Tuning an antibody Fv against an AsnC family regulator

The target is an AsnC family transcriptional regulator from Paracoccaceae.

Target sequence: MICVFVQFRCTPGQTYQVADAIYDREVVSELFSTSGEYDLIAKIYIPDGEDVGHYLSGRLFDIPGIVRTLTTMTFKAF

Starting Fv, numbered sequentially along each chain: VH: QVQLVQSGAEVKKPGASVKVSCKASGYTFSKYPLHWVRQAPGQGLEWMGYIFALRNKIKYNEKFKGKATMTSDTSASTAYMELSSLRSDDTAVYYCARFAHYGVSTEGYWGQGTTVTVSS VL: DIVMTQSPSTLSASVGDRVTITCKASQSISDGLAWYQQKPGKAPKLLISDATRLQSGVPSRFSGSGSGTEFTLTISSLQPDDFATYFCQQTYSSPATFGQGTKLEIK

A model of the two together, with the target as the first chain:
């Protein structure tokens, strides 16, 4: 299993609606609102052997109101 | 180790109400949505909604708005569902469940079910 | 809502048979599909999550395949304990929706 963090920039005024939709996909471990360039950050565990980009696109990125994303791969937990 | 234990069977008359409980153990209750699913005699499974205590969020299947009221007591790790103005077609087994998703909840868990019988 | 269409509705088979049950989604659900076994008077038992991931304690004769809109549950060699009703559930997005069920009966 691989852990990734995905940041979401949302259409202005739609952050909570997008967060609700993300949660309803039931693939996020944790989801927080954030300040700065992005509005949300999610912690997501992905099955070993999956294409990370294809998995995220298939499970999350079709949600209306997502303007852009940034996926951060992780390697070692401390 | 994870368990969902539901309250016992209920027999009610039309017009009454009933409150079904679901006590969770073996995990942090508030961190996962707890779903309610019903099954009428001889029928399939029908999603009623969820309660997600951490988010302070409840979502209802539109069909059950006004019929079902979902609440929880996080300190007791217990979810509740109250059915009001009971009718004979509310007769069903009512399940609480936590659904499985790879990496989030590797196992799925279902309560044993609570039979609610509504008869004149 | 995402409509799950399950087929066949009833399947008659004998011990030792290979059986397949199909579930189709009205839209892509990625790998977000679960298979359940249910015996009369019992809660559904999760067999397979995420289309292909066998649950612990479930015999290896059960397998799941598919992604997107079409999914299959296969029992490679039917045992007496396997006569039950089987449901698929999309786990892609709430509201959760279920197939109508397949009753697997002894021939």
């Amino acid at each position: 299993m691989i852990c990734v963090f995905v940041q979401f920039r949302c259409t202005p005024g739609q952050t909570y609606q997008v967060a609700d939709a993300i949660y309803d996909r039931e693939v996020v471990s944790e989801l927080f609102s954030t300040s700065g360039e992005y509005d949300l950050i999610a912690k997501i565990y992905i099955p070993d052997g999956e294409d990370v980009g294809h998995y995220l696109s298939g499970r999350l990125f079709d949600i209306p109101g997502i303007v852009r994303t940034l996926t951060t791969m992780t390697f070692k937990a401390f | 180790q994870v368990q969902l234990v539901q309250s016992g069977a209920e027999v009610k008359k039309p017009g009454a109400s009933v409150k079904v409980s679901c006590k969770a153990s073996g995990y942090t209750f508030s961190k996962y949505p707890l779903h309610w699913v019903r099954q009428a005699p001889g029928q399939g499974l029908e999603w009623m909604g969820y309660i997600f205590a951490l988010r302070n969020k409840i979502k209802y299947n539109e069909k059950f708005k006004g019929k079902a009221t979902m609440t929880s007591d996080t300190s007791a790790s217990t979810a509740y569902m109250e059915l009001s103005s009971l009718r004979s077609d509310d007769t069903a087994v009512y399940y609480c469940a936590r659904f499985a998703h790879y990496g989030v909840s590797t196992e799925g868990y279902w309560g044993q079910g609570t039979t609610v019988t509504v008869s004149s | 809502d995402i409509v799950m269409t399950q087929s066949p509705s009833t399947l008659s088979a004998s011990v030792g048979d290979r059986v397949t049950i199909t579930c189709k989604a009205s839209q892509s659900i990625s790998d977000g599909l679960a298979w359940y076994q249910q015996k009369p008077g019992k809660a559904p038992k999760l067999l397979i999550s995420d289309a292909t991931r066998l649950q612990s304690g479930v015999p290896s004769r059960f397998s799941g395949s598919g992604s997107g809109t079409e999914f299959t549950l296969t029992i490679s060699s039917l045992q007496p304990d396997d006569f039950a009703t089987y449901f698929c559930q999309q786990t892609y997005s709430s509201p959760a929706t279920f197939g109508q069920g397949t009753k697997l009966e002894i021939k």

Every verdict on binding here comes from assessing the interface of a computed structure, and nothing is measured.

What do light-chain Tyr92→Lys and Ser93→Thr do to the starting design?

Prediction: Affinity is higher, and this mutant becomes the template. Tyr92 hydrogen-bonds to target Arg25 and Asp62 and lies against Arg59. Lysine makes a salt bridge with Asp62 instead, while keeping the packing on Arg25 and a hydrogen bond to the target's Gly58 backbone. That charge pair may outweigh the repulsion from Arg25. Light-chain position 93 only grazes the target with either side chain.

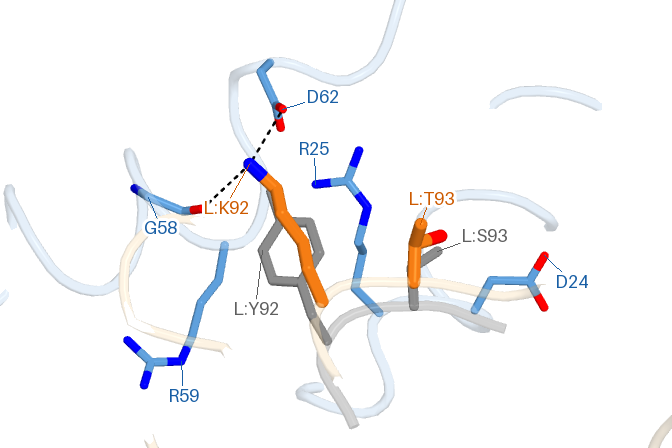
Light-chain Tyr92→Lys and Ser93→Thr near target Arg25 and Asp62, with old side chains gray, new ones orange and target residues blue. In every panel, a dashed line is a polar contact in that particular model; the description keeps to bonds found in a majority of the models.

How does the template respond to heavy-chain Phe52→Tyr, Arg55→Ile and Asn56→Asp?

Prediction: The modelled affinity is higher, so all three mutations join the template. Positions 52 and 55 still rest against target Tyr23, and position 56 has no lasting contact before or after. Isoleucine gives up arginine's salt bridge with target Asp20, which suggests that packing around the Tyr23 ring matters more here.

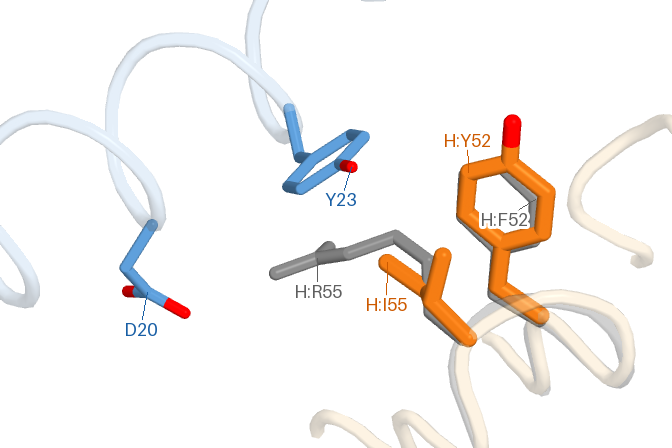
Heavy-chain Arg55→Ile and Phe52→Tyr beside target Asp20 and Tyr23.

What happens with heavy-chain Tyr50→Ile and light-chain Thr93→Trp?

Prediction: Affinity is far lower, and the mutant cannot be placed reliably on the target. Isoleucine cannot supply tyrosine's hydrogen bond to target Asp24, and tryptophan may crowd a spot where threonine only brushes Asp24 and Arg25. Either could be responsible.

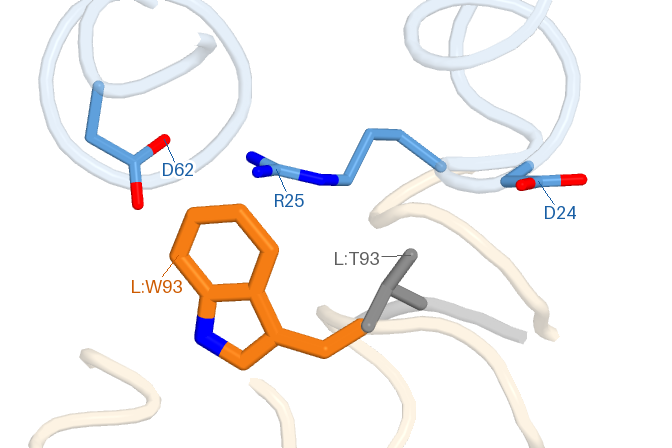
Light-chain Thr93→Trp, overlaid on the template's pose, near target Asp24, Arg25 and Asp62.

What comes of heavy-chain Gly103→Ser and Val104→Pro?

Prediction: This pair has lower expected affinity. Serine adds a hydrogen bond to the backbone of target Tyr45, but proline loses valine's packing against target Val27. The backbone of heavy-chain Tyr102 also loses its hydrogen bond to target Tyr55, perhaps because the stiffer loop settles differently.

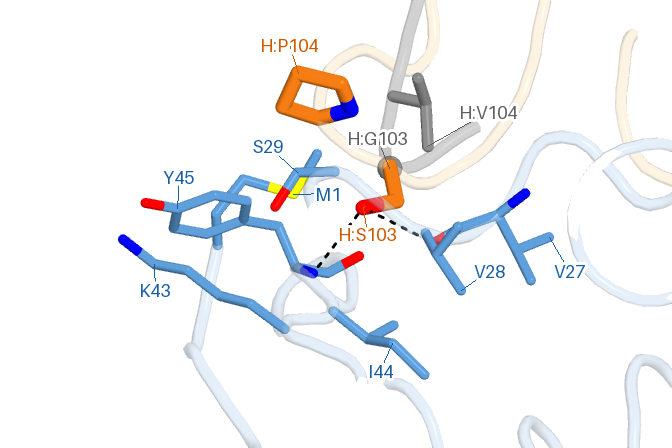
Heavy-chain Gly103→Ser and Val104→Pro near target Met1, Val27 and Tyr45.

How does heavy-chain Gly103→Tyr fare alongside light-chain Asp50→Glu?

Prediction: Affinity comes out lower. The new ring lies against target Ser29 and Tyr45, but the hydrogen bond to target Tyr55 disappears again. Glutamate also fails to keep aspartate's salt bridge with target Arg59, so side-chain length may matter as well as charge.

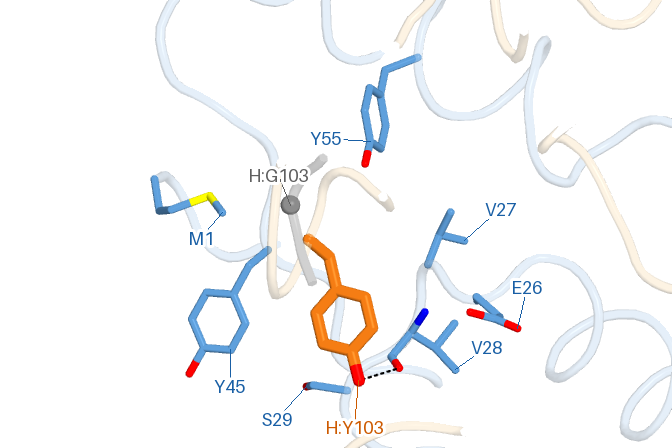
Heavy-chain Gly103→Tyr among target Ser29, Tyr45 and Tyr55.

What if heavy-chain Tyr50→Asn and Gly103→Phe accompany light-chain Lys92→Trp?

Prediction: Computed affinity is far lower, with no dependable binding arrangement. The mutant removes the tyrosine that bonds to target Asp24 and the lysine that pairs with target Asp62, and it puts a ring in place of a flexible glycine. These possible costs cannot be separated.

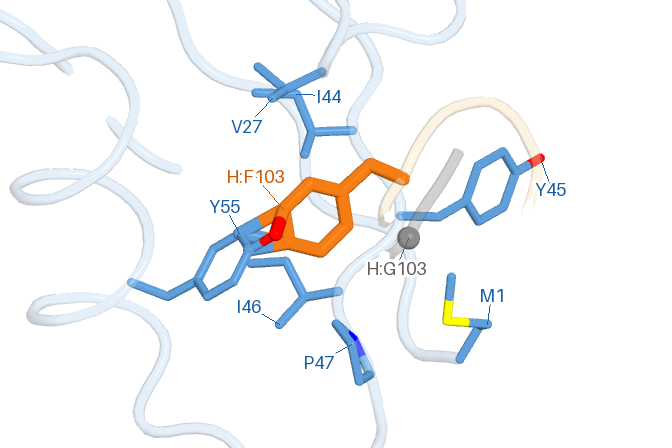
Heavy-chain Gly103→Phe near target Tyr45, Pro47 and Tyr55.

Where do light-chain Asp31→Trp and Lys92→Val lead?

Prediction: They give much lower affinity and leave the antibody's position uncertain. In the template, Asp31 pairs with target Arg59 and Lys92 with target Asp62. Hydrophobic replacements can form neither salt bridge, and probably suit this charged patch poorly.

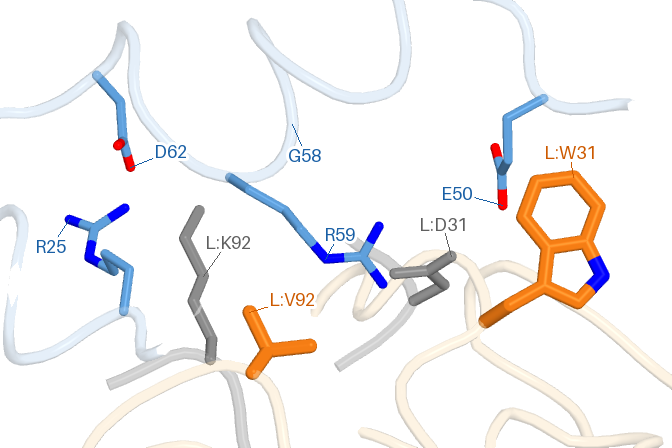
Light-chain Lys92→Val and Asp31→Trp near target Arg25, Arg59 and Asp62.

What follows from heavy-chain His101→Arg with light-chain Thr93→Lys and Ser94→Asn?

Prediction: Affinity is far lower. Arginine turns histidine's hydrogen bond with target Glu26 into a salt bridge, and asparagine adds a hydrogen bond to Glu26 while keeping serine's contacts with target Asp24. Lysine brings another positive charge close to target Arg25. That repulsion may contribute, but the contacts otherwise do not explain so large a drop.

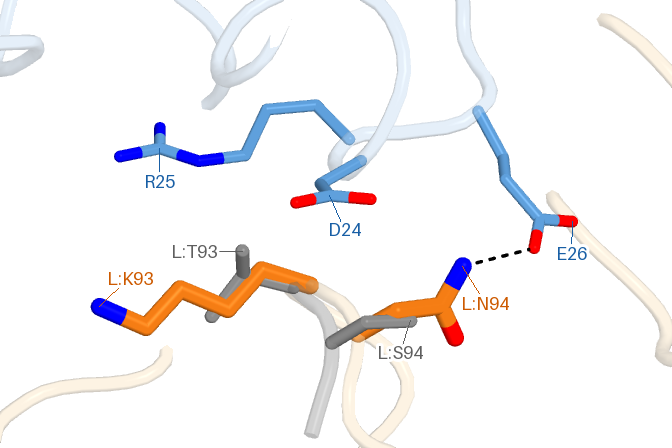
Light-chain Ser94→Asn and Thr93→Lys beside target Asp24, Arg25 and Glu26.

How do heavy-chain Phe99→Leu and Val104→Pro compare with the template?

Prediction: The mutant's expected affinity is lower. Leucine loses phenylalanine's faint contact with target Glu26, and proline packs against target Met1 instead of Val27. Both mutants with this proline lose the Val27 packing and lose ground, which suggests a link, though neither isolates it.

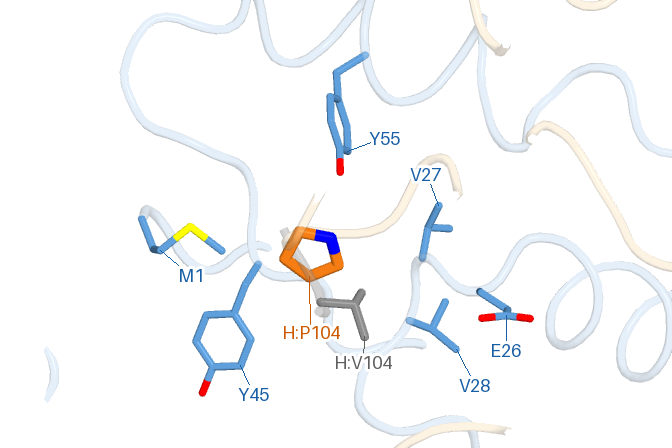
Heavy-chain Val104→Pro near target Met1 and Val27.

What is the effect of heavy-chain Tyr52→Leu with light-chain Lys92→Ile?

Prediction: Affinity is much lower, and no trustworthy complex emerges. Leucine removes the aromatic ring that meets target Tyr23, while isoleucine cannot pair with target Asp62. Hydrophobic bulk seems a poor substitute at one or both sites.

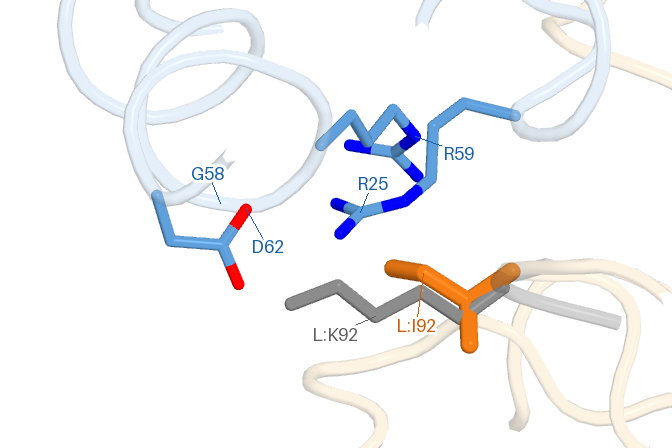
Light-chain Lys92→Ile near target Arg25, Gly58 and Asp62.

What about heavy-chain Gly103→Met and light-chain Ser94→His?

Prediction: Modelled affinity ends up far lower. Methionine adds packing against target Val27 and Tyr55, and histidine hydrogen-bonds to target Glu26. However, the backbone hydrogen bonds from heavy-chain Tyr102 to target Tyr55 and from light-chain position 94 to target Asp24 both vanish. The larger side chains may be displacing their loops.

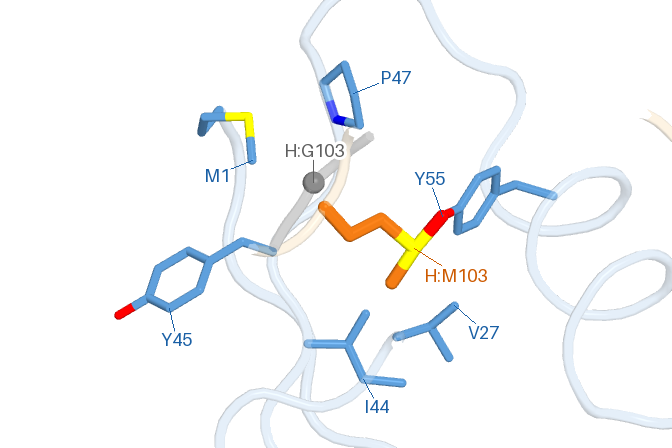
Heavy-chain Gly103→Met beside target Val27 and Tyr55.

How does a mutant carrying heavy-chain His35→Arg and Tyr52→Asn perform?

Prediction: Its affinity is far lower. Arginine makes a salt bridge with target Glu26 where histidine makes a hydrogen bond, but asparagine lets go of target Tyr23. The antibody shifts, and heavy-chain Pro33 and His101 stop packing against Glu26. The new charge pair apparently cannot make up for the disturbed fit.

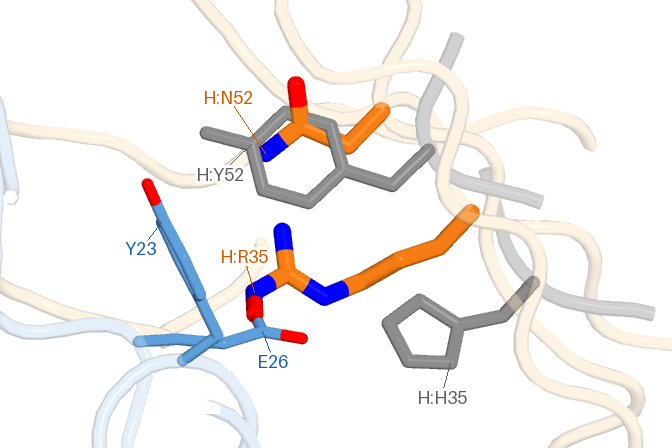
Heavy-chain His35→Arg and Tyr52→Asn with target Tyr23 and Glu26.

What results from heavy-chain His101→Asp and Val104→Met plus light-chain Lys92→Glu?

Prediction: Expected affinity is far lower, and the binding geometry is unresolved. In the template's arrangement, aspartate would face target Glu26 and glutamate would face target Asp62, so repulsion is a plausible cause. Methionine's effect near target Val27 is unknown.

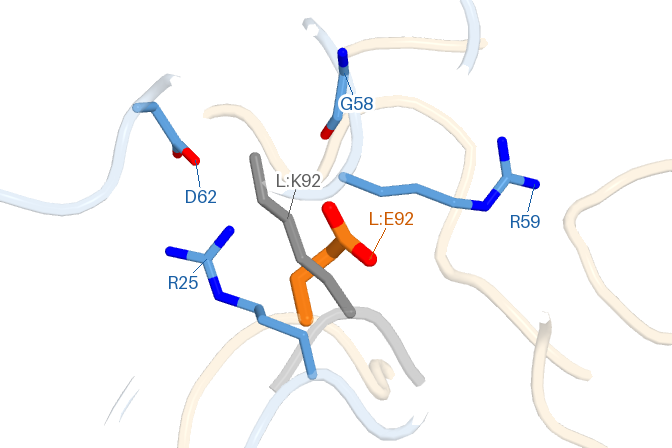
Light-chain Lys92→Glu, overlaid on the template's pose, near target Arg25, Arg59 and Asp62.

Which way does affinity move with heavy-chain Lys59→Tyr and Thr106→Ile?

Prediction: It moves lower. Lysine packs against target Asp24 and forms a salt bridge with it, whereas tyrosine hardly reaches it. Isoleucine finds target Met1, where threonine has no stable contact, but this seems too little to compensate.

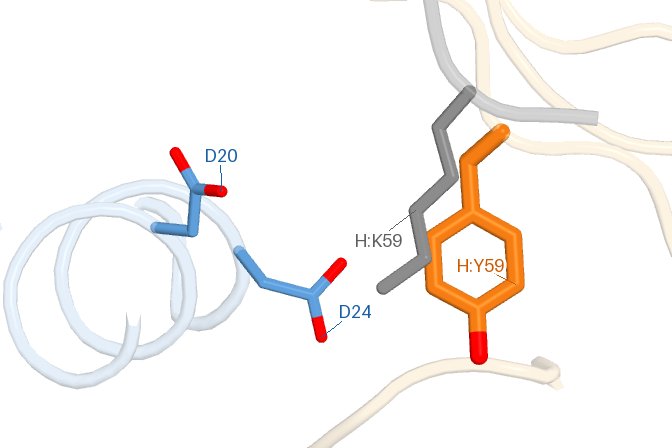
Heavy-chain Lys59→Tyr near target Asp20 and Asp24.

What do heavy-chain Leu54→Lys and Val104→Gln do?

Prediction: Affinity is higher, and the mutant becomes the template. Leucine has no lasting contact, while lysine hydrogen-bonds to the backbone of target Ser29. Glutamine keeps valine's packing against target Val27 and adds a hydrogen bond to its backbone. Long side chains with polar tips seem to suit this stretch of main chain, although neither mutation can be credited alone.

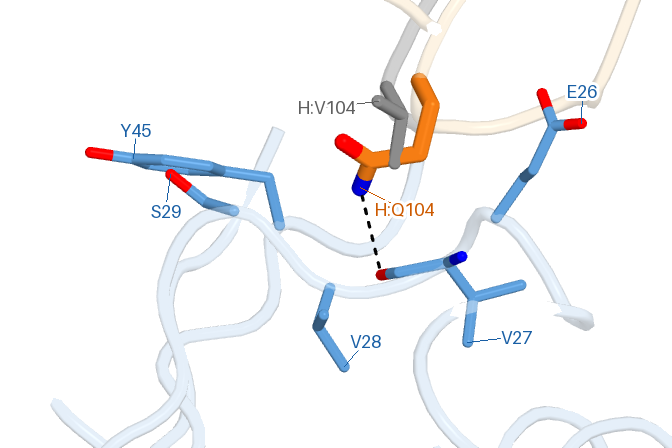
Heavy-chain Val104→Gln beside target Val27, Val28 and Ser29.

This last template is the best design overall, with a confidently modelled interface and far higher predicted affinity than the start. It carries heavy-chain Phe52→Tyr, Leu54→Lys, Arg55→Ile, Asn56→Asp and Val104→Gln, and light-chain Tyr92→Lys and Ser93→Thr.

Final Fv: VH: QVQLVQSGAEVKKPGASVKVSCKASGYTFSKYPLHWVRQAPGQGLEWMGYIYAKIDKIKYNEKFKGKATMTSDTSASTAYMELSSLRSDDTAVYYCARFAHYGQSTEGYWGQGTTVTVSS VL: DIVMTQSPSTLSASVGDRVTITCKASQSISDGLAWYQQKPGKAPKLLISDATRLQSGVPSRFSGSGSGTEFTLTISSLQPDDFATYFCQQTKTSPATFGQGTKLEIK

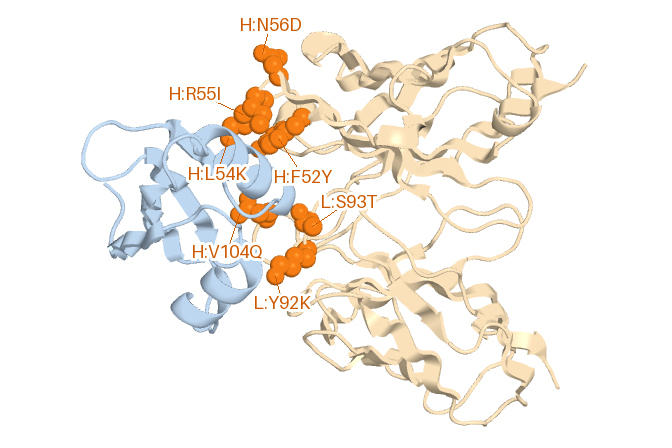
The final complex, with the target pale blue, the binder pale orange and side chains that differ from the start as orange spheres.

The predictions favor a binder that complements the target's charges: heavy-chain Lys57 and Lys59 at target Asp20 and Asp24, light-chain Lys92 at target Asp62, and light-chain Asp31 at target Arg59. They favor hydrogen bonds from heavy-chain Tyr50 to target Asp24 and from heavy-chain His35 and His101 to target Glu26. Also on the heavy chain, they prefer an aromatic ring at 52 with isoleucine at 55 against target Tyr23, and long hydrogen-bond donors at 54 and 104 that reach the target's backbone.

Because the mutations always come in groups, each single-position preference is an inference. With that caution, the predictions favor keeping heavy-chain Gly103 and light-chain positions 93 and 94 small. They weigh against proline at heavy-chain 104, hydrophobic or acidic replacements for light-chain Lys92, and added side-chain contacts that cost existing backbone hydrogen bonds.